# Mutations in a nanobody directed at a YcfA family protein

The most distinctive feature of this site is a glutamate on a target helix, a negative charge at the edge of an otherwise largely nonpolar patch. The target is a YcfA family protein, and the sequence shown may be one domain of it. The binder is a nanobody, a single antibody domain that makes most of its contacts through three loops, CDR1 to CDR3. Residues are numbered sequentially along each chain as shown.

Target sequence: MPAWKAIKWRELVIFLKEAGFEGPYSGGKHQYLVKGELKLTIPNPHEADISIGLLSKILKQAHISRDEWEKL

Starting nanobody: QVQLQESGGGLVQAGGSLKLSCTASGLIDFIIRMGWFRQIARKKREFVASIHTVRGTTNYLDSVKGRFIISRDDAKNTLYLQMNSLKPEDTAVYYCAALVNAPKSLVRGEADYWGQGTQVTVSS

Predicted starting complex, target first:
């Protein structure tokens, strides 16, 4: 279960793929995943965790509620 | 692009224990699940155990529950199967498997990558 806290980039990608997204793909300064016509921008990989604030923004753009995220 | 190498097989008396290892190399960053299968001579390969690489959640074949323990060392990219209270019917070639594709399921016998196998022989 992904926790509602800072996570690593790899973990974010794995859980988004389990939520039905495909990728990641390179889009210049950022990477992105796709699900149908939805294009979801995410940061490039780095050693620092993805903050809970940034995670919240990404999941909102992905149309994934906190409840849905925690049940993955 | 992902290579899996098993080790730790051998001959053991019934009631004994063995610990299998599987080292993953190559493009391993997006392995979602890893698991163990076994193939008894001239039979279909059967699911034994699986683990999610992030959640750590596990699934087991009913006949091995309580006797086998799957685990993973993330830093070493190594999957383990601790096999306790071994029985002659556990005799098989054991295979390591990995999934990178979210729609597939190890429990359904689906995997993207397979190792070459390691023989476990349990004598009575």
């Amino acid at each position: 279960m992904p926790a509602w806290k800072a996570i690593k980039w790899r973990e974010l990608v794995i859980f988004l793929k389990e939520a039905g997204f495909e990728g990641p793909y390179s889009g210049g300064k950022h990477q992105y995943l796709v699900k149908g016509e939805l294009k979801l921008t995410i940061p490039n990989p780095h050693e620092a965790d993805i903050s809970i604030g940034l995670l919240s923004k990404i999941l909102k753009q992905a149309h994934i509620s906190r409840d849905e995220w925690e049940k993955l | 692009q992902v290579q899996l190498q098993e080790s730790g097989g051998g001959l053991v008396q019934a009631g004994g224990s063995l610990k299998l290892s599987c080292t993953a190399s190559g493009l391993i960053d997006f392995i979602i699940r890893m698991g163990w299968f076994r193939q008894i001579a001239r039979k279909k390969r059967e699911f034994v155990a699986s683990i999610h690489t992030v959640r750590g959640t596990t699934n087991y074949l009913d006949s091995v529950k309580g006797r086998f323990i799957i685990s993973r060392d993330d830093a070493k990219n190594t999957l383990y199967l601790q096999m306790n209270s071994l029985k002659p019917e556990d005799t098989a070639v054991y295979y390591c498997a990995a999934l990178v594709n979210a729609p597939k399921s190890l429990v359904r016998g689906e995997a993207d990558y397979w190792g070459q196998g390691t023989q476990v022989t349990v004598s009575s």

The glutamate is target E18. In the starting model it formed salt bridges with binder R33 (CDR1) and R55 (CDR2) and a hydrogen bond with binder H52 (CDR2). Nearby, target W9, V13, I14, F15 and P24 offered nonpolar surface to binder F30, I32 and V54. Target R10 took backbone hydrogen bonds from binder D29 and I31 and one from the side chain of binder T53, but it also lay near binder R72, which carries the same charge. Everything reported here, structures and changes in binding alike, was computed; nothing was measured at the bench. Each round altered the incumbent, the best design so far, and the starting nanobody was the first incumbent.

**Round 1.** The mutation was F30E, in CDR1. F30 had packed against target W9, V13 and P24. Predicted affinity fell, and the incumbent stayed. The model gave no reliable placement for E30. A likely reason is that a negative charge suits this nonpolar surface poorly.

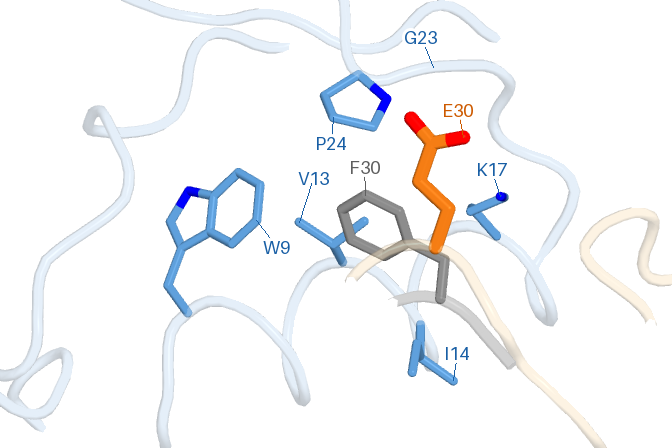
Close-up of F30E near target W9, V13 and P24, with the old side chain in gray, the new one in orange and the target's residues in blue. These views use one predicted model apiece and draw its polar contacts as dashes; the description keeps to bonds found in a majority of the models.

**Round 2.** Two mutations came together, R33K+T53I. R33 had formed a salt bridge with target E18, and the T53 side chain a hydrogen bond with target R10. The double mutant was predicted to bind more weakly, so neither change was kept. Neither new side chain was placed with confidence. Isoleucine cannot replace the hydrogen bond of threonine, which may have contributed, but the round does not separate the two mutations.

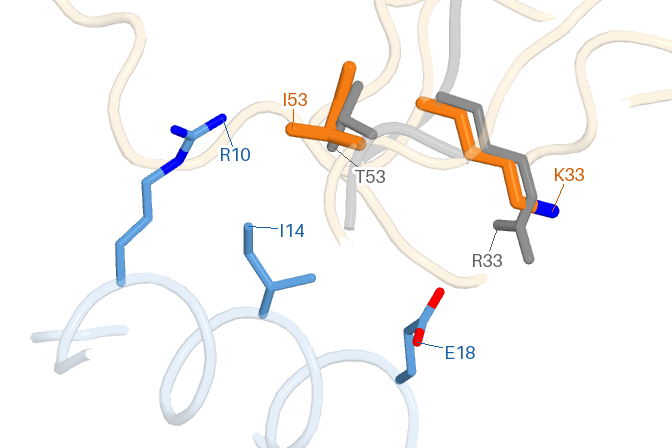
Close-up of R33K and T53I, with target R10, I14 and E18.

**Round 3.** The mutation was R55W, in CDR2. R55 had packed on target M1, F15 and L72, paired with E18 in a salt bridge, and used its side chain to hydrogen-bond to the backbone of L72. Computed binding went down, and R55 remained in the incumbent. The position of W55 was uncertain in the model. Tryptophan is large and nonpolar enough to pack, but it has no positive charge to offer E18, which probably mattered.

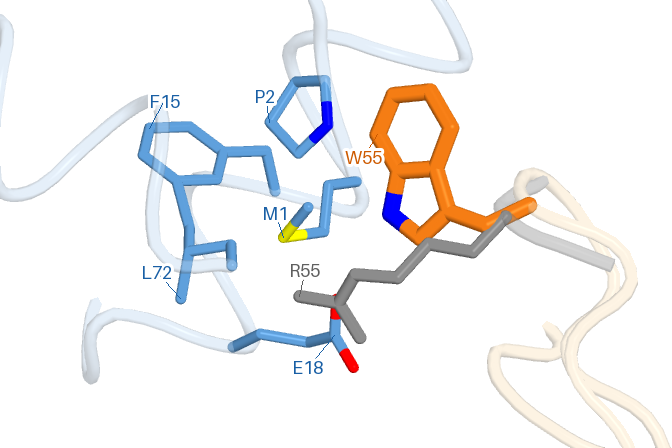
Close-up of R55W, with target M1, F15, E18 and L72.

**Round 4.** The mutation was V54N, also in CDR2. V54 had packed on target E11, I14 and F15. The variant was predicted to bind more weakly than the incumbent, which was unchanged. N54 had no dependable modelled position. Asparagine is polar, and so probably a poor partner for I14 and F15.

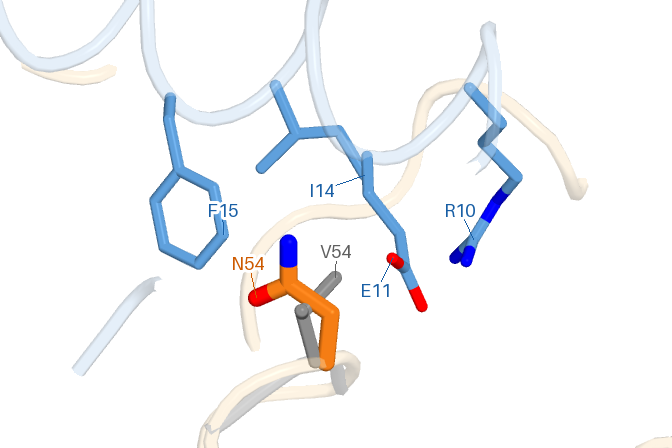
Close-up of V54N, laid onto the earlier design's pose, with target R10, E11, I14 and F15.

**Round 5.** The same position was changed again, this time as V54Y, replacing the valine that packed on target E11, I14 and F15. Predicted affinity was lower, and V54 stayed. The model was not confident about where Y54 sat. Tyrosine is much bulkier than valine, and the space here may not accommodate it.

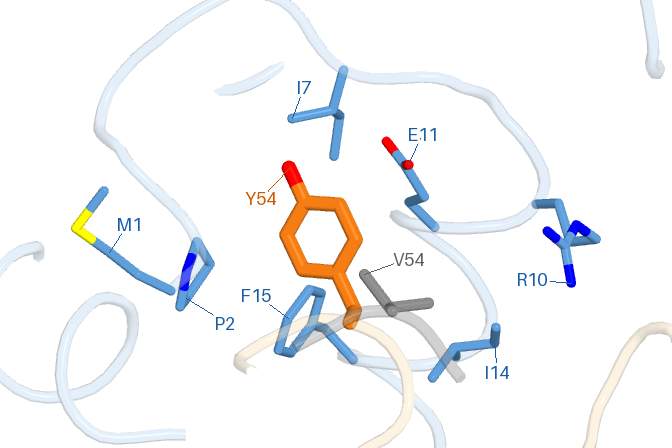
Close-up of V54Y, with target R10, E11, I14 and F15.

**Round 6.** The pair was I28T+R108L, one mutation in CDR1 and one in CDR3. Neither I28 nor R108 had a steady contact with the target. Predicted affinity was essentially unchanged, and the incumbent was retained. T28 made only a glancing contact with target R10, L108 made no steady one, and binder H52 no longer packed on target F15. Two positions so lightly involved would be expected to have little effect.

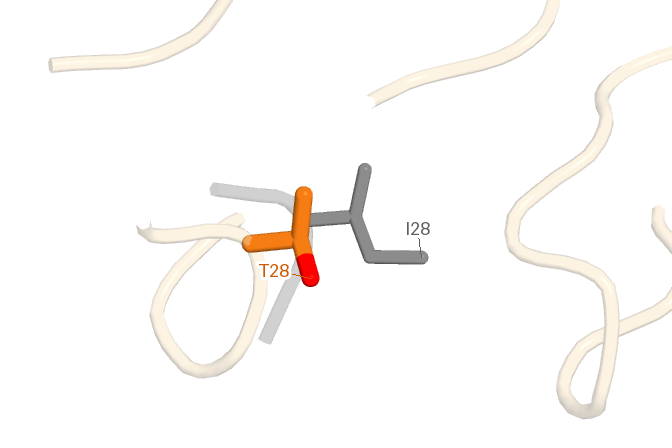
Close-up of I28T, with no target residue close enough to be drawn.

**Round 7.** The mutations were I32P+N101R, in CDR1 and CDR3. I32 had packed on target I14 and E18, while N101 had no steady target contact. Computed binding went down, and both original residues were kept. Neither replacement was modelled in a trustworthy position. Proline restricts the backbone and could have disturbed CDR1, though a share of the loss from N101R cannot be excluded.

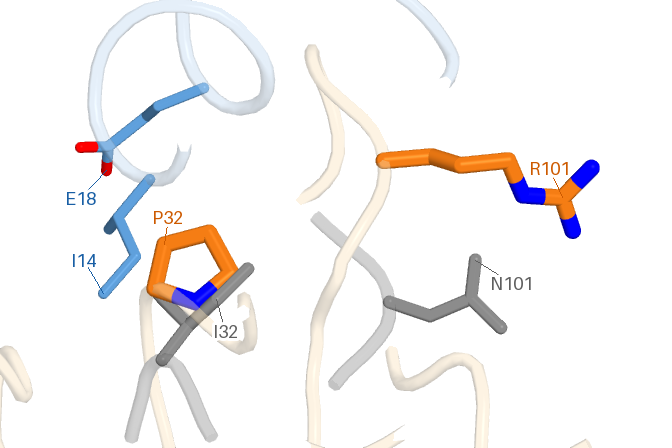
Close-up of I32P and N101R, with target I14 and E18.

**Round 8.** The mutation was R55F. As before, R55 packed on target M1, F15 and L72, held a salt bridge with E18 and hydrogen-bonded to the backbone of L72. The variant was predicted to bind more weakly, leaving the incumbent in place. F55 had no well-defined position in the model. Phenylalanine, like tryptophan in round 3, is aromatic but uncharged, and so cannot pair with E18.

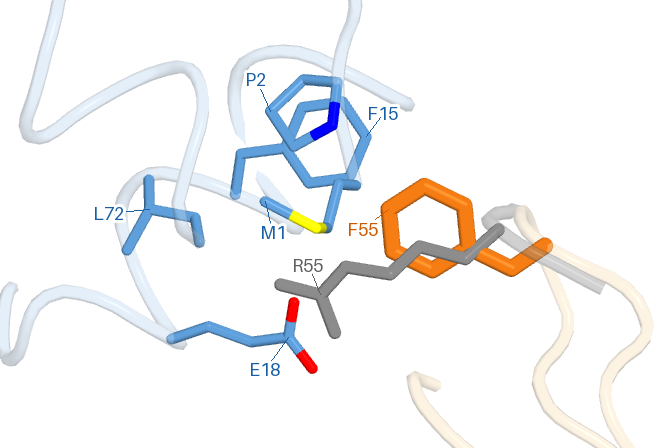
Close-up of R55F, with target M1, F15, E18 and L72.

**Round 9.** The mutation was F30Y, at the CDR1 residue that packed on target W9, V13 and P24. Predicted affinity held level, so the incumbent was not replaced. Y30 kept all three contacts and added target R10, while binder H52 lost its packing on target F15 and binder R55 its packing on target L72. Tyrosine is also aromatic, which probably explains why the nonpolar contacts survived.

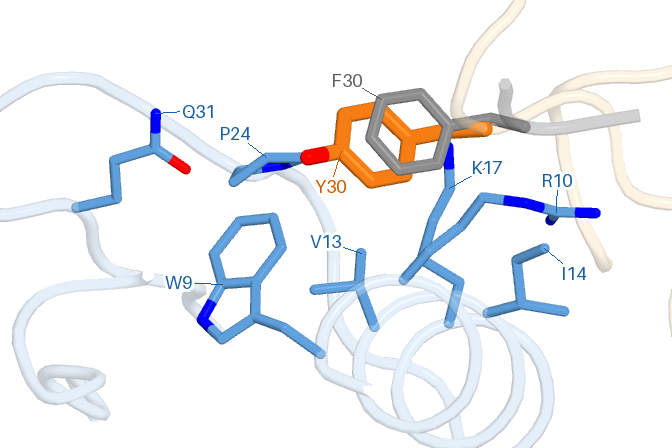
Close-up of F30Y, with target W9, R10, V13 and P24.

**Round 10.** Two mutations were combined, R33Y+V54I. R33 had its salt bridge with target E18, and V54 its packing on target E11, I14 and F15. Computed binding neither rose nor fell appreciably, and neither change was carried forward. Y33 only grazed E18. I54 kept the contacts of valine and added R10, whereas binder R55 stopped packing on target L72. Isoleucine is close to valine in shape and polarity, which fits the preserved packing; the separate effects of the two mutations remain unknown.

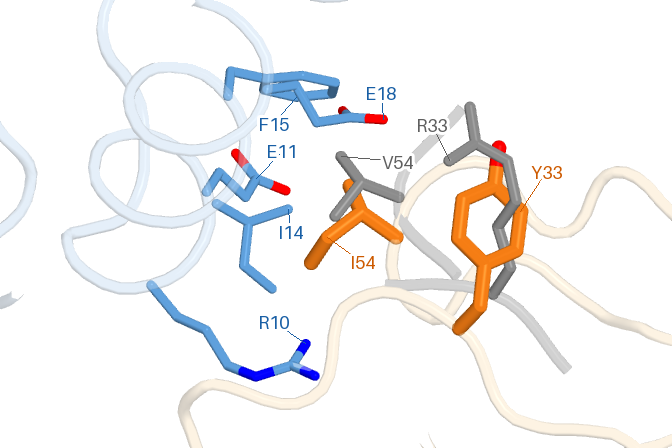
Close-up of R33Y and V54I, with target R10, E11, I14, F15 and E18.

**Round 11.** The mutation was I32V, in CDR1, where I32 packed on target I14 and E18. Predicted affinity fell, and I32 stayed. V32 could not be placed with confidence. Valine is nonpolar too but slightly smaller, so it may fill the space against I14 less well.

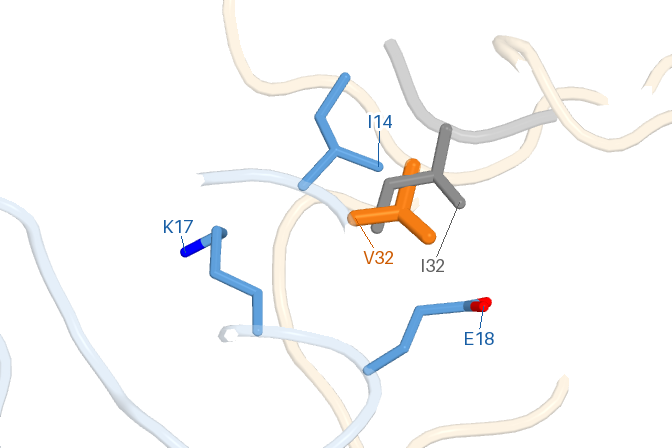
Close-up of I32V, with target I14, K17 and E18.

**Round 12.** The mutation was D29W, in CDR1. D29 had contacted target R10 through a backbone hydrogen bond. The variant was predicted to bind about as tightly as the incumbent, which was kept. W29 preserved that backbone bond and packed on target W9 and R10, but binder H52 lost its packing on target F15 and binder R55 its packing on target M1. The new aromatic contact may have been offset by these losses.

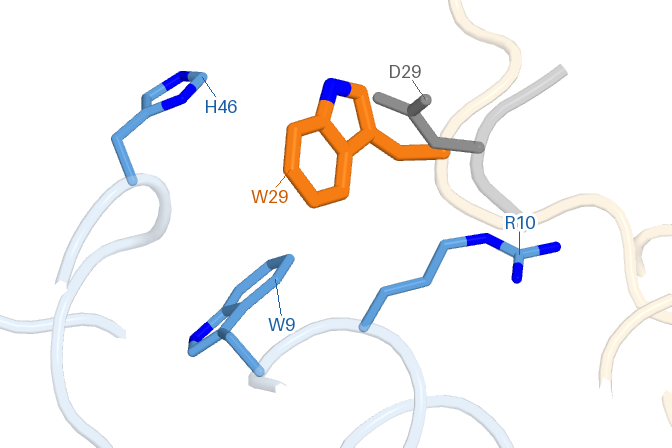
Close-up of D29W, with target W9 and R10.

**Round 13.** The mutation was V54T, again replacing the valine that packed on target E11, I14 and F15. Computed binding was lower, and V54 remained. T54 had no settled place in the model. Threonine is nearly the size of valine but carries a hydroxyl group, so polarity is the likelier fault here.

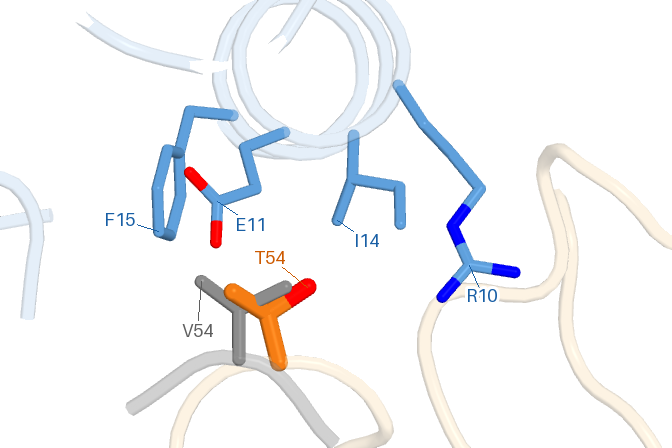
Close-up of V54T, with target R10, E11, I14 and F15.

**Round 14.** The pair was I28T+F30G, both in CDR1. I28 had no steady target contact, and F30 packed on target W9, V13 and P24. Predicted affinity was higher, and the double mutant became the new incumbent. T28 brushed target R10, and G30 lightly touched I14, K17, G23 and P24. Binder D29 now packed on target W9, while H52 lost its packing on F15 and R55 its packing on M1 and L72. Glycine's small size may have let D29 approach W9, but the two mutations were not tested apart.

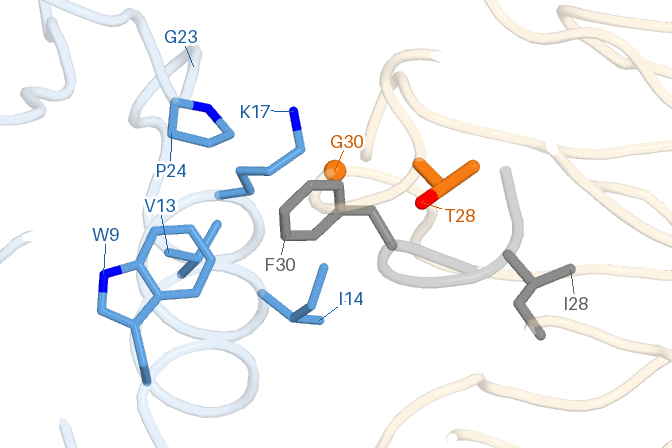
Close-up of I28T and F30G, with target W9, V13, I14, K17, G23 and P24.

**Round 15.** On this new background, the mutation was K104Y, in CDR3. K104 had no steady contact with the target. Predicted affinity fell by a wide margin, and K104 was kept. The model did not place Y104 reliably. With no direct contact to lose, the interface does not explain the size of the drop; an effect on the shape of CDR3 is possible.

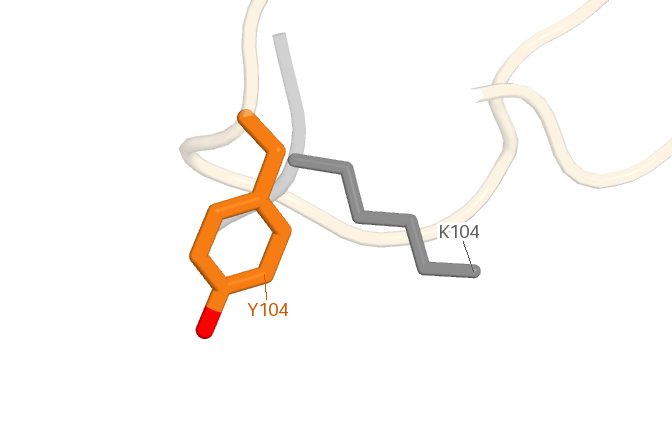
Close-up of K104Y, laid onto the earlier design's pose, with no target residue close enough to be drawn.

**Round 16.** The mutation was R33Y, this time on its own. In the current incumbent, R33 made only slight contact with target E18. The variant was predicted to bind far more tightly, and it became the incumbent, now carrying T28, G30 and Y33. Y33 also made only slight contact with E18. The contacts at this position therefore do not account for so large a gain.

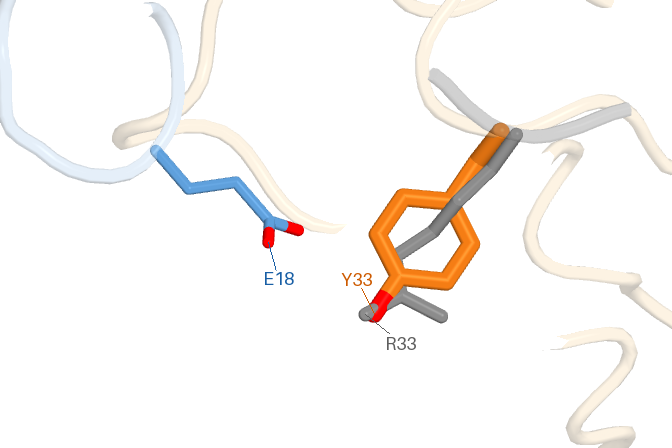
Close-up of R33Y, with target E18.

**Round 17.** The mutation was G56K, in CDR2, where G56 had no steady target contact. Predicted affinity stayed about level, and G56 was retained. K56 made no steady contact either, although the backbone hydrogen bond from binder T53 to target R10 disappeared. A side chain that does not reach the target would be expected to add little.

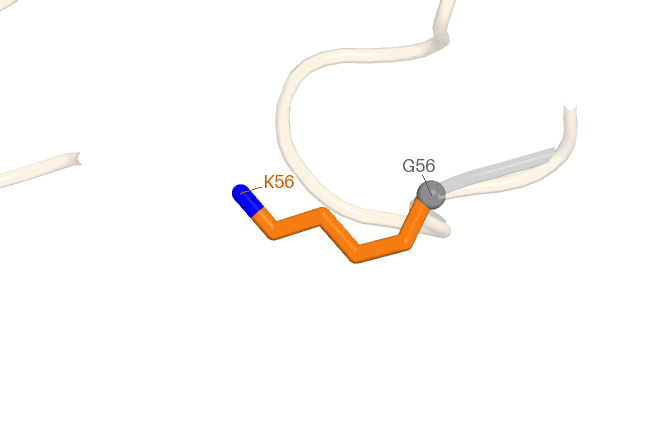
Close-up of G56K, with no target residue close enough to be drawn.

**Round 18.** The mutations were T28H+D29N, side by side in CDR1. T28 lightly touched target R10, while D29 packed on target W9 and hydrogen-bonded to R10 through its backbone. Computed binding was much the same, and the incumbent stood. H28 and N29 reproduced the contacts of the residues they replaced. Asparagine is close to aspartate in size, and a backbone bond need not depend on the side chain's charge.

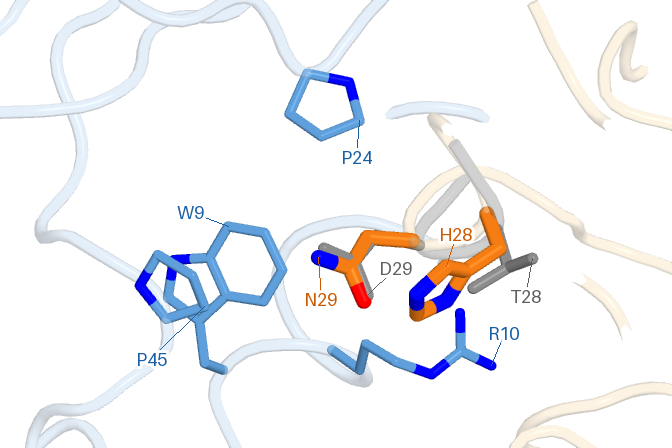
Close-up of T28H and D29N, with target W9, R10 and P24.

**Round 19.** The pair was G56K+K104Y, in CDR2 and CDR3. Neither G56 nor K104 had a steady contact with the target. The double mutant was predicted to bind more weakly, and the incumbent was unchanged. Neither new residue gained a steady contact, and the backbone bond from binder T53 to target R10 was again lost. Because G56K alone had made little difference in round 17, K104Y is the likelier source of the loss, although the contacts do not show how.

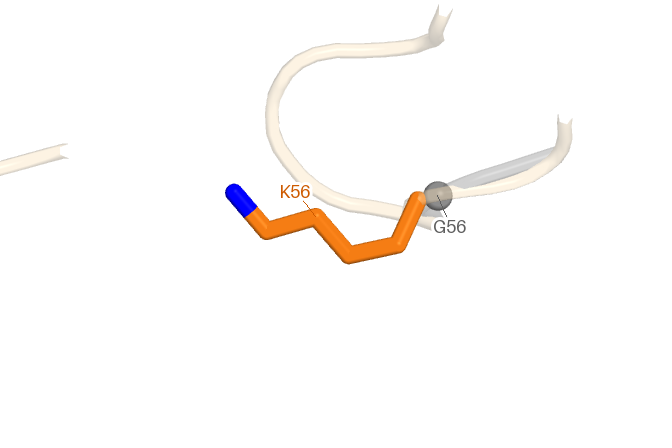
Close-up of G56K from the double mutant, with no target residue close enough to be drawn.

The best design overall was the incumbent from round 16, which differs from the starting nanobody by I28T+F30G+R33Y.

Final nanobody: QVQLQESGGGLVQAGGSLKLSCTASGLTDGIIYMGWFRQIARKKREFVASIHTVRGTTNYLDSVKGRFIISRDDAKNTLYLQMNSLKPEDTAVYYCAALVNAPKSLVRGEADYWGQGTQVTVSS

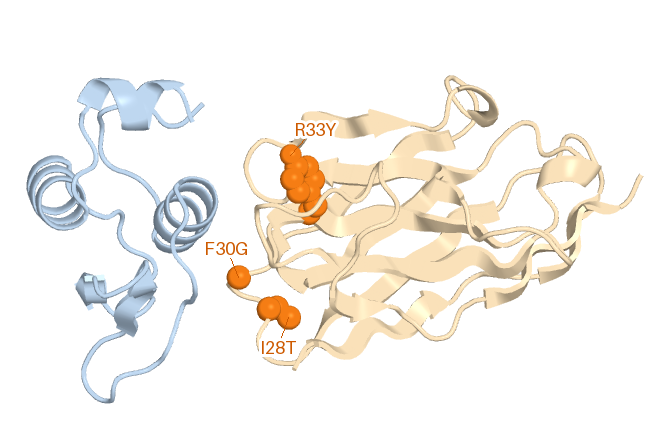
The whole final complex, with the target in pale blue, the binder in pale orange and the side chains that differ from the start as orange spheres.

Its predicted affinity is far higher than that of the starting design, though the modelled interface is only moderately confident. In that model, binder R55 keeps its salt bridge with target E18 and its hydrogen bond to the backbone of L72, and H52 also hydrogen-bonds to E18. Binder I32 packs on target I14, K17 and E18, and V54 on E11, I14 and F15. Target R10 is held by backbone hydrogen bonds from binder D29, I31 and T53, by the T53 side chain and by a salt bridge with D74, despite the like charge of R72 nearby.

**What this target wants from a binder.** The predictions favor a positive charge facing target E18 from binder position 55, where arginine outperformed both tryptophan and phenylalanine. Position 54 calls for a compact, nonpolar side chain against I14 and F15: asparagine, threonine and tyrosine were all predicted to be worse than valine, while isoleucine was tolerated alongside R33Y. At position 32, isoleucine is favored over the smaller valine, and proline also did poorly, though together with N101R.

Position 29 reaches R10 through its backbone, and its side chain appears flexible: tryptophan made little difference, nor did asparagine paired with T28H. Threonine at position 53 is best kept for its bonds to R10, with some doubt, because T53I was tested only with R33K. At position 30, a negative charge is best avoided; tyrosine matched phenylalanine, and glycine was part of a predicted improvement shared with I28T. Tyrosine at position 33 is strongly favored in the T28 and G30 background, yet it gave no clear gain in the original one when joined to V54I. Finally, the predictions favor leaving K104 alone: a residue with no steady target contact can still matter, and replacing it with tyrosine was costly.